Designing a minibinder against the addiction module toxin RelE

The target is RelE from Betaproteobacteria: MVEFWTVHPPAKGPMAAWYKVMRGAAFANFAAVRSVFNSADKVGQFTVFNVGGGGYRVVVAIHFNRQKLYIRHVFTHAEYDRWSARLRSGK

The starting binder has 92 residues: GEEEEEFFDDEDRRNYAIYREFLMYILAEGGDEETLEEFLEEIKKAENEEEINKIIDKYLDEVYGDDDSMVGFSINFSPEFIRFLKAELKES

The two are predicted to dock like this:
């Protein structure tokens, strides 16, 4: 029997904390985001959060004027490095 | 074509599985086991992307909503991720 959508416990605290903060805080701009998440980075049109518990990167598109956020990717550290390198090379 | 299944290569499947784990983490940590079980029961019955989106929003609102939707971001899951979940549910 295939185990359906198993949750792996060691990393869940930081991810839930990130989601709760983003859902509950009204950030007007990137500077406000950075004041809370000081490792947040802008990469092209994306904002990238460094979420602990195994080196996860959450890549989002933020529309501050409408207070909408789209989660575009969730990467491991290695996969994020490959993705971000492609963006820097001018694709 | 007669098969309009979403194609996801090995890299996409790994990355979207991580994205799915992220969704499961935030549901599990914010809620309790009963809420997660109810989510899983309902999501298994979903037949299309719209239903998948609605169920996800419903349970995230149940877990994290405090009757104040005027505060914070409207957090949305990418359409490509939703298509991945649909394909995964059809395989199971």
């Amino acid at each position: 029997m295939v185990e359906f959508w198993t949750v792996h416990p060691p990393a869940k605290g930081p991810m839930a904390a990130w989601y709760k903060v983003m859902r509950g805080a009204a950030f007007a701009n990137f500077a406000a985001v950075r004041s809370v998440f000081n490792s947040a980075d802008k990469v092209g049109q994306f904002t990238v959060f460094n979420v602990g518990g195994g080196g996860y990167r959450v890549v989002v598109a933020i529309h501050f004027n409408r207070q909408k956020l789209y989660i575009r990717h969730v990467f491991t550290h290695a996969e994020y490095d490959r993705w971000s390198a492609r963006l820097r090379s001018g694709k | 074509g007669e098969e309009e299944e979403e194609f996801f290569d090995d890299e996409d499947r790994r990355n979207y599985a991580i994205y799915r784990e992220f969704l499961m983490y935030i549901l599990a940590e914010g809620g309790d086991e009963e809420t997660l079980e109810e989510f899983l029961e309902e999501i298994k019955k979903a037949e299309n992307e719209e239903e998948i989106n609605k169920i996800i929003d419903k349970y995230l609102d149940e877990v994290y909503g405090d009757d104040d939707s005027m505060v914070g971001f409207s957090i949305n899951f990418s359409p490509e991720f939703i298509r991945f979940l649909k394909a995964e549910l059809k395989e199971s």

The binder's first helix lies across a hydrophobic patch formed by target Met15, Trp18, Ile71 and Val74. A binder strand pairs with the target strand from Gln67 to Ile71, while the binder's third helix meets target Tyr19 and Arg23.

Every structure and effect described here is computed rather than measured. Each trial is compared with the parent sequence, the best design so far, and all substitutions are in the binder.

If Glu29Tyr + Asn76Trp + Glu88Tyr were built, would it beat the parent sequence? Probably not; it is predicted to fall far short. In the parent, Asn76 pairs with the backbone of target Leu69 and Ile71, Glu29 meets target Lys12 and Ala16, and Glu88 meets target Trp5. Three new aromatic side chains may crowd these sites, but the variant cannot be placed reliably.

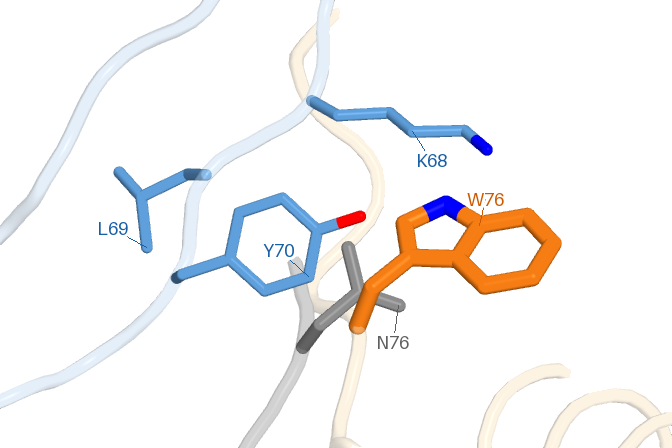
Asn76Trp beside target Lys68, Leu69 and Tyr70, with the old side chain gray, the new one orange and target residues blue. Only one of the repeated predictions is pictured each time, with dashes for its possible hydrogen bonds; the text follows the consensus of the predictions, so the two can differ.

Is Tyr16Phe + Arg20Phe + Tyr25Glu an improvement or a regression? Neither; predicted binding is on par, and the parent stays. Binder position 16 has no steady contact either way, and position 20 keeps touching target Trp5. Binder Glu25 retains target Met15 but loses the tyrosine's contacts with target Val7, His8, Ala11 and Lys12, suggesting that these are dispensable or compensated.

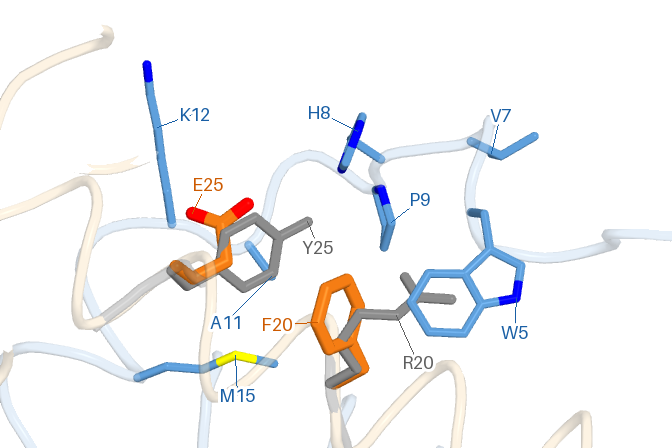
Tyr25Glu and Arg20Phe near target Trp5, Val7, His8 and Met15.

Imagine a binder differing only by Leu60Trp + Tyr64Leu + Ser92Ile. How would its affinity compare? It is predicted to be far lower, with no dependable binding arrangement. The parent's Leu60 and Tyr64 both rest against target Tyr19, and its Ser92 touches target Phe4. Moving the aromatic bulk from position 64 to 60 may spoil that shared fit.

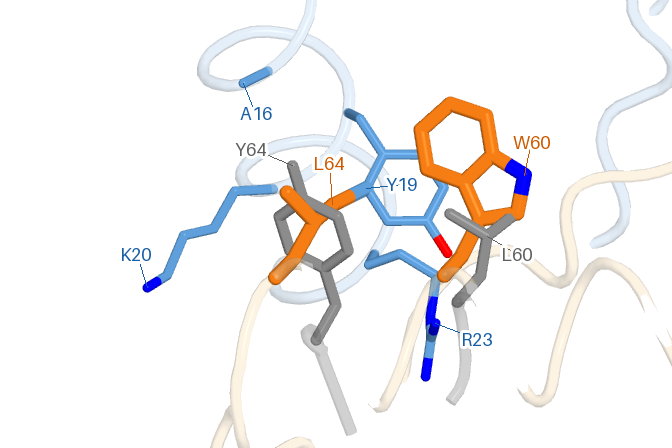
Tyr64Leu and Leu60Trp near target Ala16, Tyr19, Lys20 and Arg23.

Does Tyr25Glu + Gly72Lys + Phe73Met + Ser74Lys hurt or help? It helps predicted binding and becomes the parent sequence. Binder Met73 gives up target Met22 and Phe64, keeps target Phe27, Ile62 and Leu69, and gains a backbone hydrogen bond with target Ala25. The binder's Lys74 preserves strand pairing, its Lys72 only grazes the target, and its Glu25 again retains just target Met15. Flexible methionine may let the loop settle closer, though no substitution is tested alone.

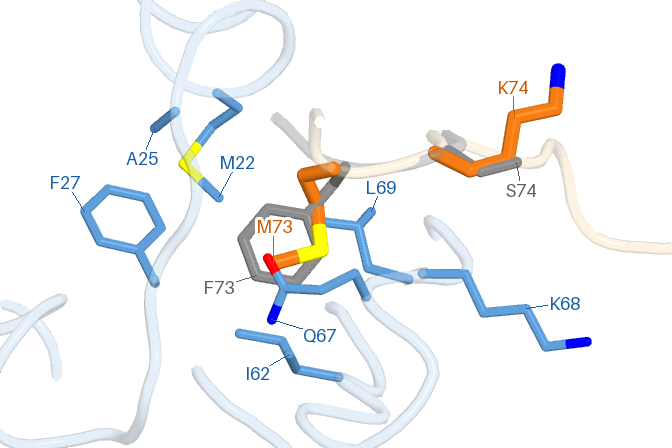
Phe73Met and Ser74Lys among target Ala25, Phe27, Ile62, Lys68 and Leu69.

What is the expected outcome of Tyr19Leu + Phe22Leu + Ser92Met? Binding is likely to be greatly impaired. Binder Tyr19 hydrogen-bonds to the backbone of target Ile71, and binder Phe22 fills the hydrophobic patch. Leucine offers neither a hydroxyl nor a broad ring, which may explain why the binder docks differently and none of the new residues holds a steady contact.

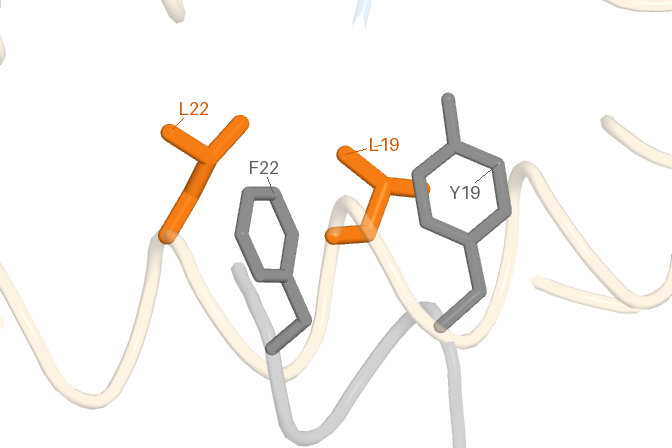
Phe22Leu and Tyr19Leu, with the old binder laid onto the new pose and no target residue close enough to draw.

Can Glu11Lys + Gly65Ala + Lys74Arg out-bind the parent sequence? No, it is predicted to fall far short, and its placement is uncertain. Binder Glu11 forms a salt bridge with target Arg86, which lysine would be expected to repel. Alanine also adds bulk near target Arg23, and arginine enlarges a strand residue beside target Lys68, so the cause remains open.

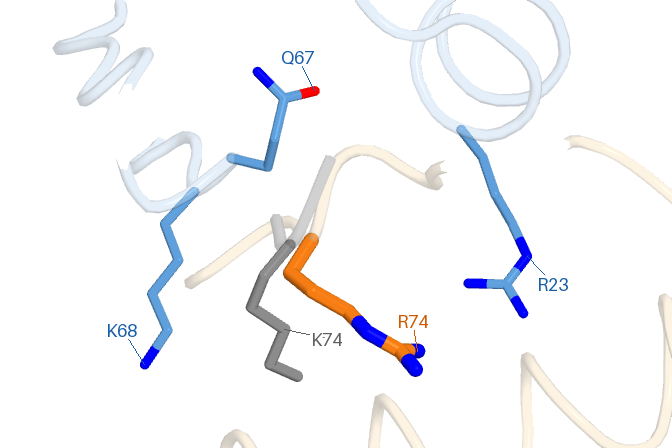
Lys74Arg near target Arg23, Gln67 and Lys68.

Would Phe22Leu + Leu60Glu + Lys74His, once built, beat the parent sequence? Probably not; it is modelled as far weaker, without a reliable complex. Losing the ring against target Met15 and Trp18 and placing a charge against target Tyr19 could both weaken hydrophobic packing. The histidine's effect beside target Lys68 cannot be separated.

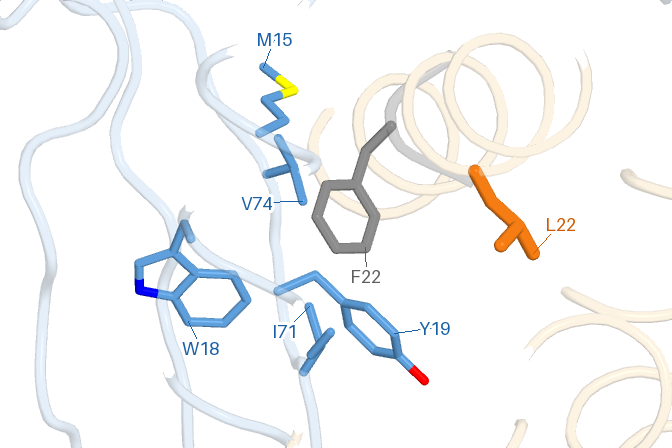
Phe22Leu laid onto the earlier pose, near target Met15, Trp18, Ile71 and Val74.

Is Lys72His + Met73Ala + Glu88Ile a step forward or back? A large step back in predicted binding, leaving the binder's position unresolved. In the parent, Lys72 only brushes the target and Glu88 touches target Phe4. Alanine is probably too short to replace methionine against target Phe27, Ile62 and Leu69.

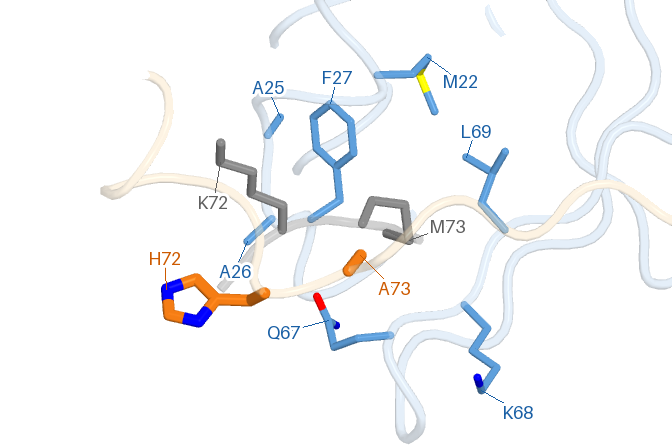
Met73Ala and Lys72His near target Ala25, Phe27, Gln67 and Leu69.

Suppose the only changes are Glu21Lys + Phe22Tyr + Asn76Tyr. How does affinity compare? It is computed to be much lower. Binder Tyr22 keeps target Met15 and Val74 and gains target Tyr56, but loses target Trp18, Tyr19 and Ile71, perhaps because its hydroxyl resists burial. Binder Tyr76 maintains strand pairing, and position 21 still lacks a steady contact. Salt bridges to target Glu79 and Arg86 also disappear.

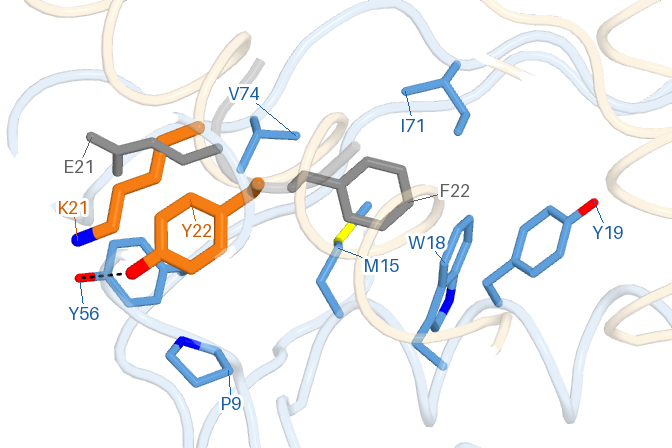
Phe22Tyr and Glu21Lys near target Met15, Trp18, Tyr56 and Val74.

Does Glu21Ala + Lys74Tyr + Ser78Leu help or hurt? It hurts predicted binding severely, and no trustworthy complex emerges. Binder Glu21 has no steady target contact, while binder Lys74 and Ser78 hydrogen-bond to the target strand through their backbones. The replacements could in principle keep those bonds, so the contacts do not explain the loss.

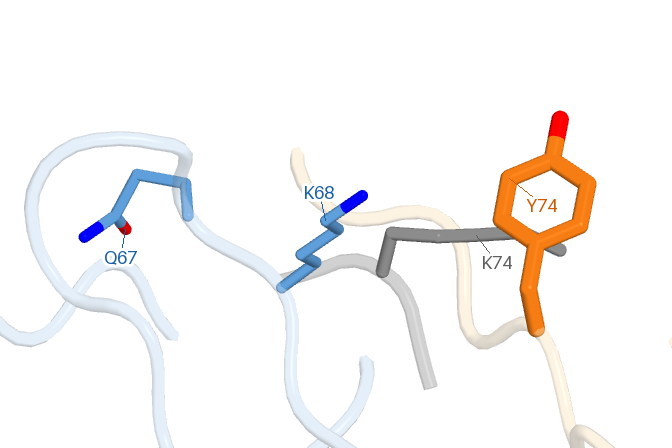
Lys74Tyr laid onto the earlier pose, beside target Gln67 and Lys68.

What should be expected of Tyr16Arg + Tyr19His + Ile43Ser? Binding is predicted to be badly impaired, with no settled arrangement. Binder Tyr16 only skims the target, but histidine at 19 may be too short to reach the backbone of target Ile71. Serine also removes a hydrophobic partner of target Trp5.

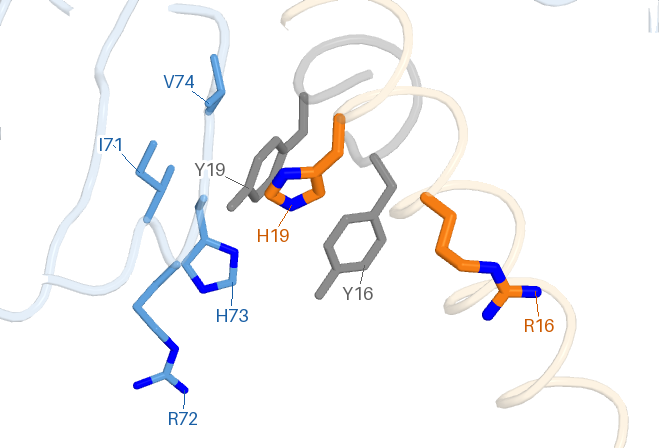
Tyr19His and Tyr16Arg laid onto the earlier pose, near target Ile71, Arg72, His73 and Val74.

Can Ile18Met + Phe22Ile + Leu40Phe + Leu89Ile out-bind the parent sequence? No, it is predicted to be far weaker and cannot be positioned with confidence. The parent's Ile18 and Phe22 share target Val74, its Leu40 touches target Trp5, and its Leu89 has no steady contact. Every replacement is hydrophobic, suggesting that shape matters as well as greasiness.

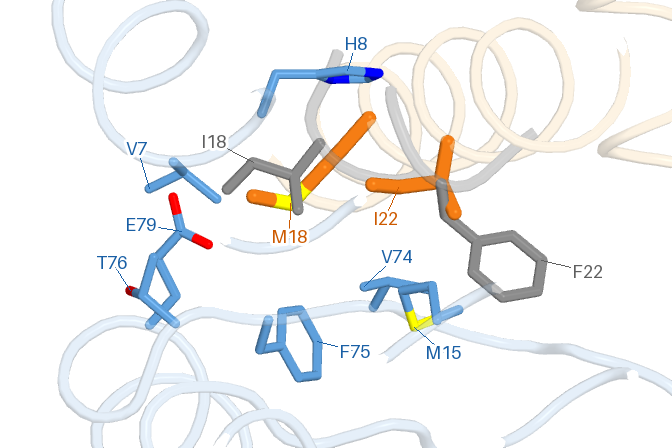
Phe22Ile and Ile18Met near target Met15, Val74, Phe75 and Thr76.

If Tyr19Val + Glu21Met + Lys74Glu + Ser92Leu were made, would it beat the parent sequence? Probably not; predicted binding drops sharply. The binder shifts, its Met21 reaching target Tyr56 and its Glu74 keeping the strand paired, while its Val19 and Leu92 hold no steady contact. Losing the tyrosine's grip on target Ile71, His73 and Val74 plausibly outweighs the gains.

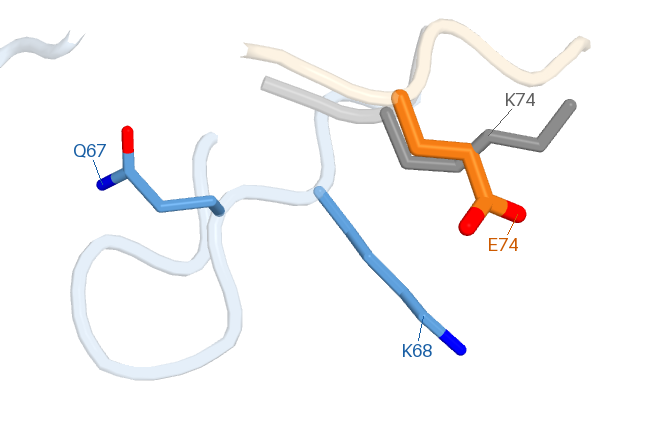
Lys74Glu beside target Gln67 and Lys68.

Is Phe22Gln + Met73Gln + Leu89Ala an improvement or a regression? A large predicted regression, with no credible docking. Polar glutamines replace hydrophobic side chains against target Trp18 and target Phe27 respectively, probably a poor match at both sites. Binder Leu89 has no steady target contact to lose.

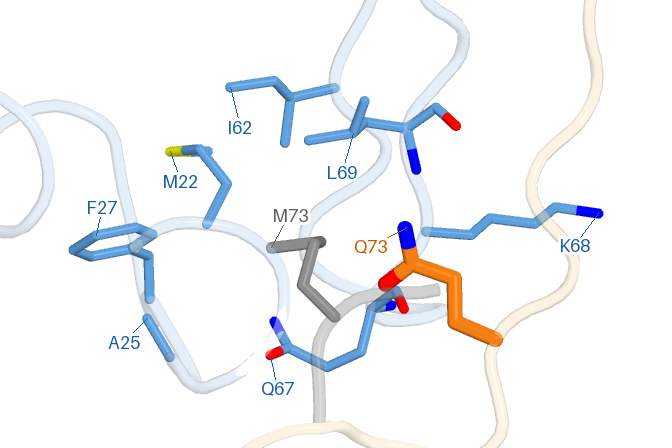
Met73Gln laid onto the earlier pose, near target Met22, Phe27, Ile62 and Leu69.

Picture the parent sequence with Ala28Tyr + Tyr64Phe + Asn76Glu. How would its affinity compare? It is predicted to be higher, and this variant becomes the parent. Binder Tyr28 gains a contact with target Pro9. Binder Phe64 keeps target Tyr19, Lys20 and Arg23 and adds target Ala16, though a hydrogen bond to target Arg23 goes. Binder Glu76 maintains strand pairing, and its charge may suit nearby target Lys68. The credit cannot be divided among the three.

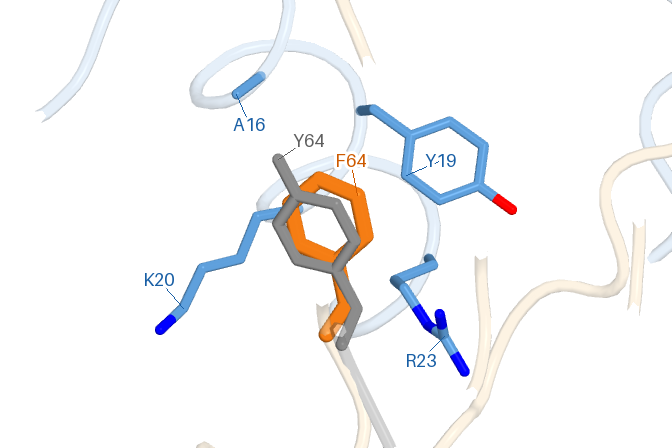
Tyr64Phe against target Ala16, Tyr19, Lys20 and Arg23.

Does Glu29Leu + Phe64Val + Asp67Asn + Glu76Arg hurt or help? It hurts predicted binding greatly, and the binder shifts. Its Leu29 loses the glutamate's hydrogen bonds to the backbone of target Met15 and Ala16, its Val64 reaches only target Tyr19, and its Arg76 brings a like charge close to target Lys68. Any of these could contribute; binder position 67 makes no steady contact either way.

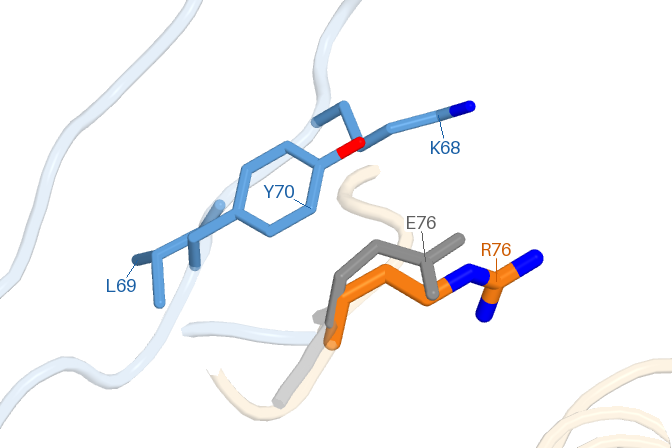
Glu76Arg beside target Lys68, Leu69 and Tyr70.

The best design, predicted to bind far better than the start and with a confidently modelled interface, carries Tyr25Glu + Ala28Tyr + Tyr64Phe + Gly72Lys + Phe73Met + Ser74Lys + Asn76Glu: GEEEEEFFDDEDRRNYAIYREFLMEILYEGGDEETLEEFLEEIKKAENEEEINKIIDKYLDEVFGDDDSMVKMKIEFSPEFIRFLKAELKES

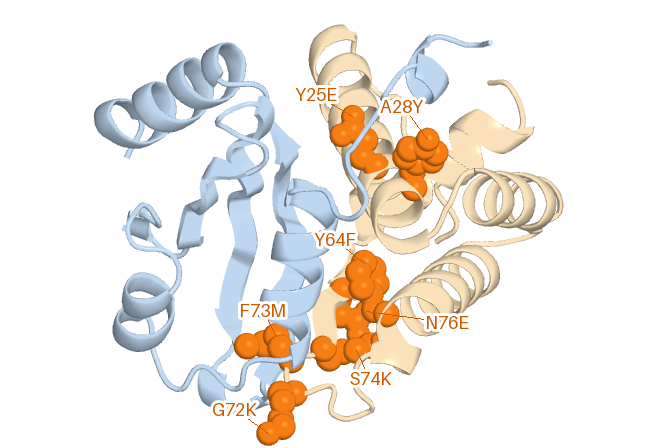
The final complex, with the target pale blue, the binder pale orange and side chains that differ from the start as orange spheres.

Since substitutions always come in groups, preferences at single positions are inferences. On the binder's first helix, the predictions favor Tyr19 for its hydrogen bond to target Ile71 and Phe22 for the hydrophobic patch, supported by Ile18, Ile26 and the hydrogen-bonding Glu29, with Tyr28 extending the interface. On its third helix they favor Leu60 and an aromatic ring at 64 against target Tyr19, with binder Asp61 pairing with target Arg23.

They also favor a long hydrophobic side chain at binder position 73 and backbone pairing through 74, 76 and 78, with lysine at 74, isoleucine at 75 and glutamate at 76. They argue against replacing binder Tyr19 or Phe22, shrinking 64, making 73 small or polar, or putting a bulky ring or positive charge at 76.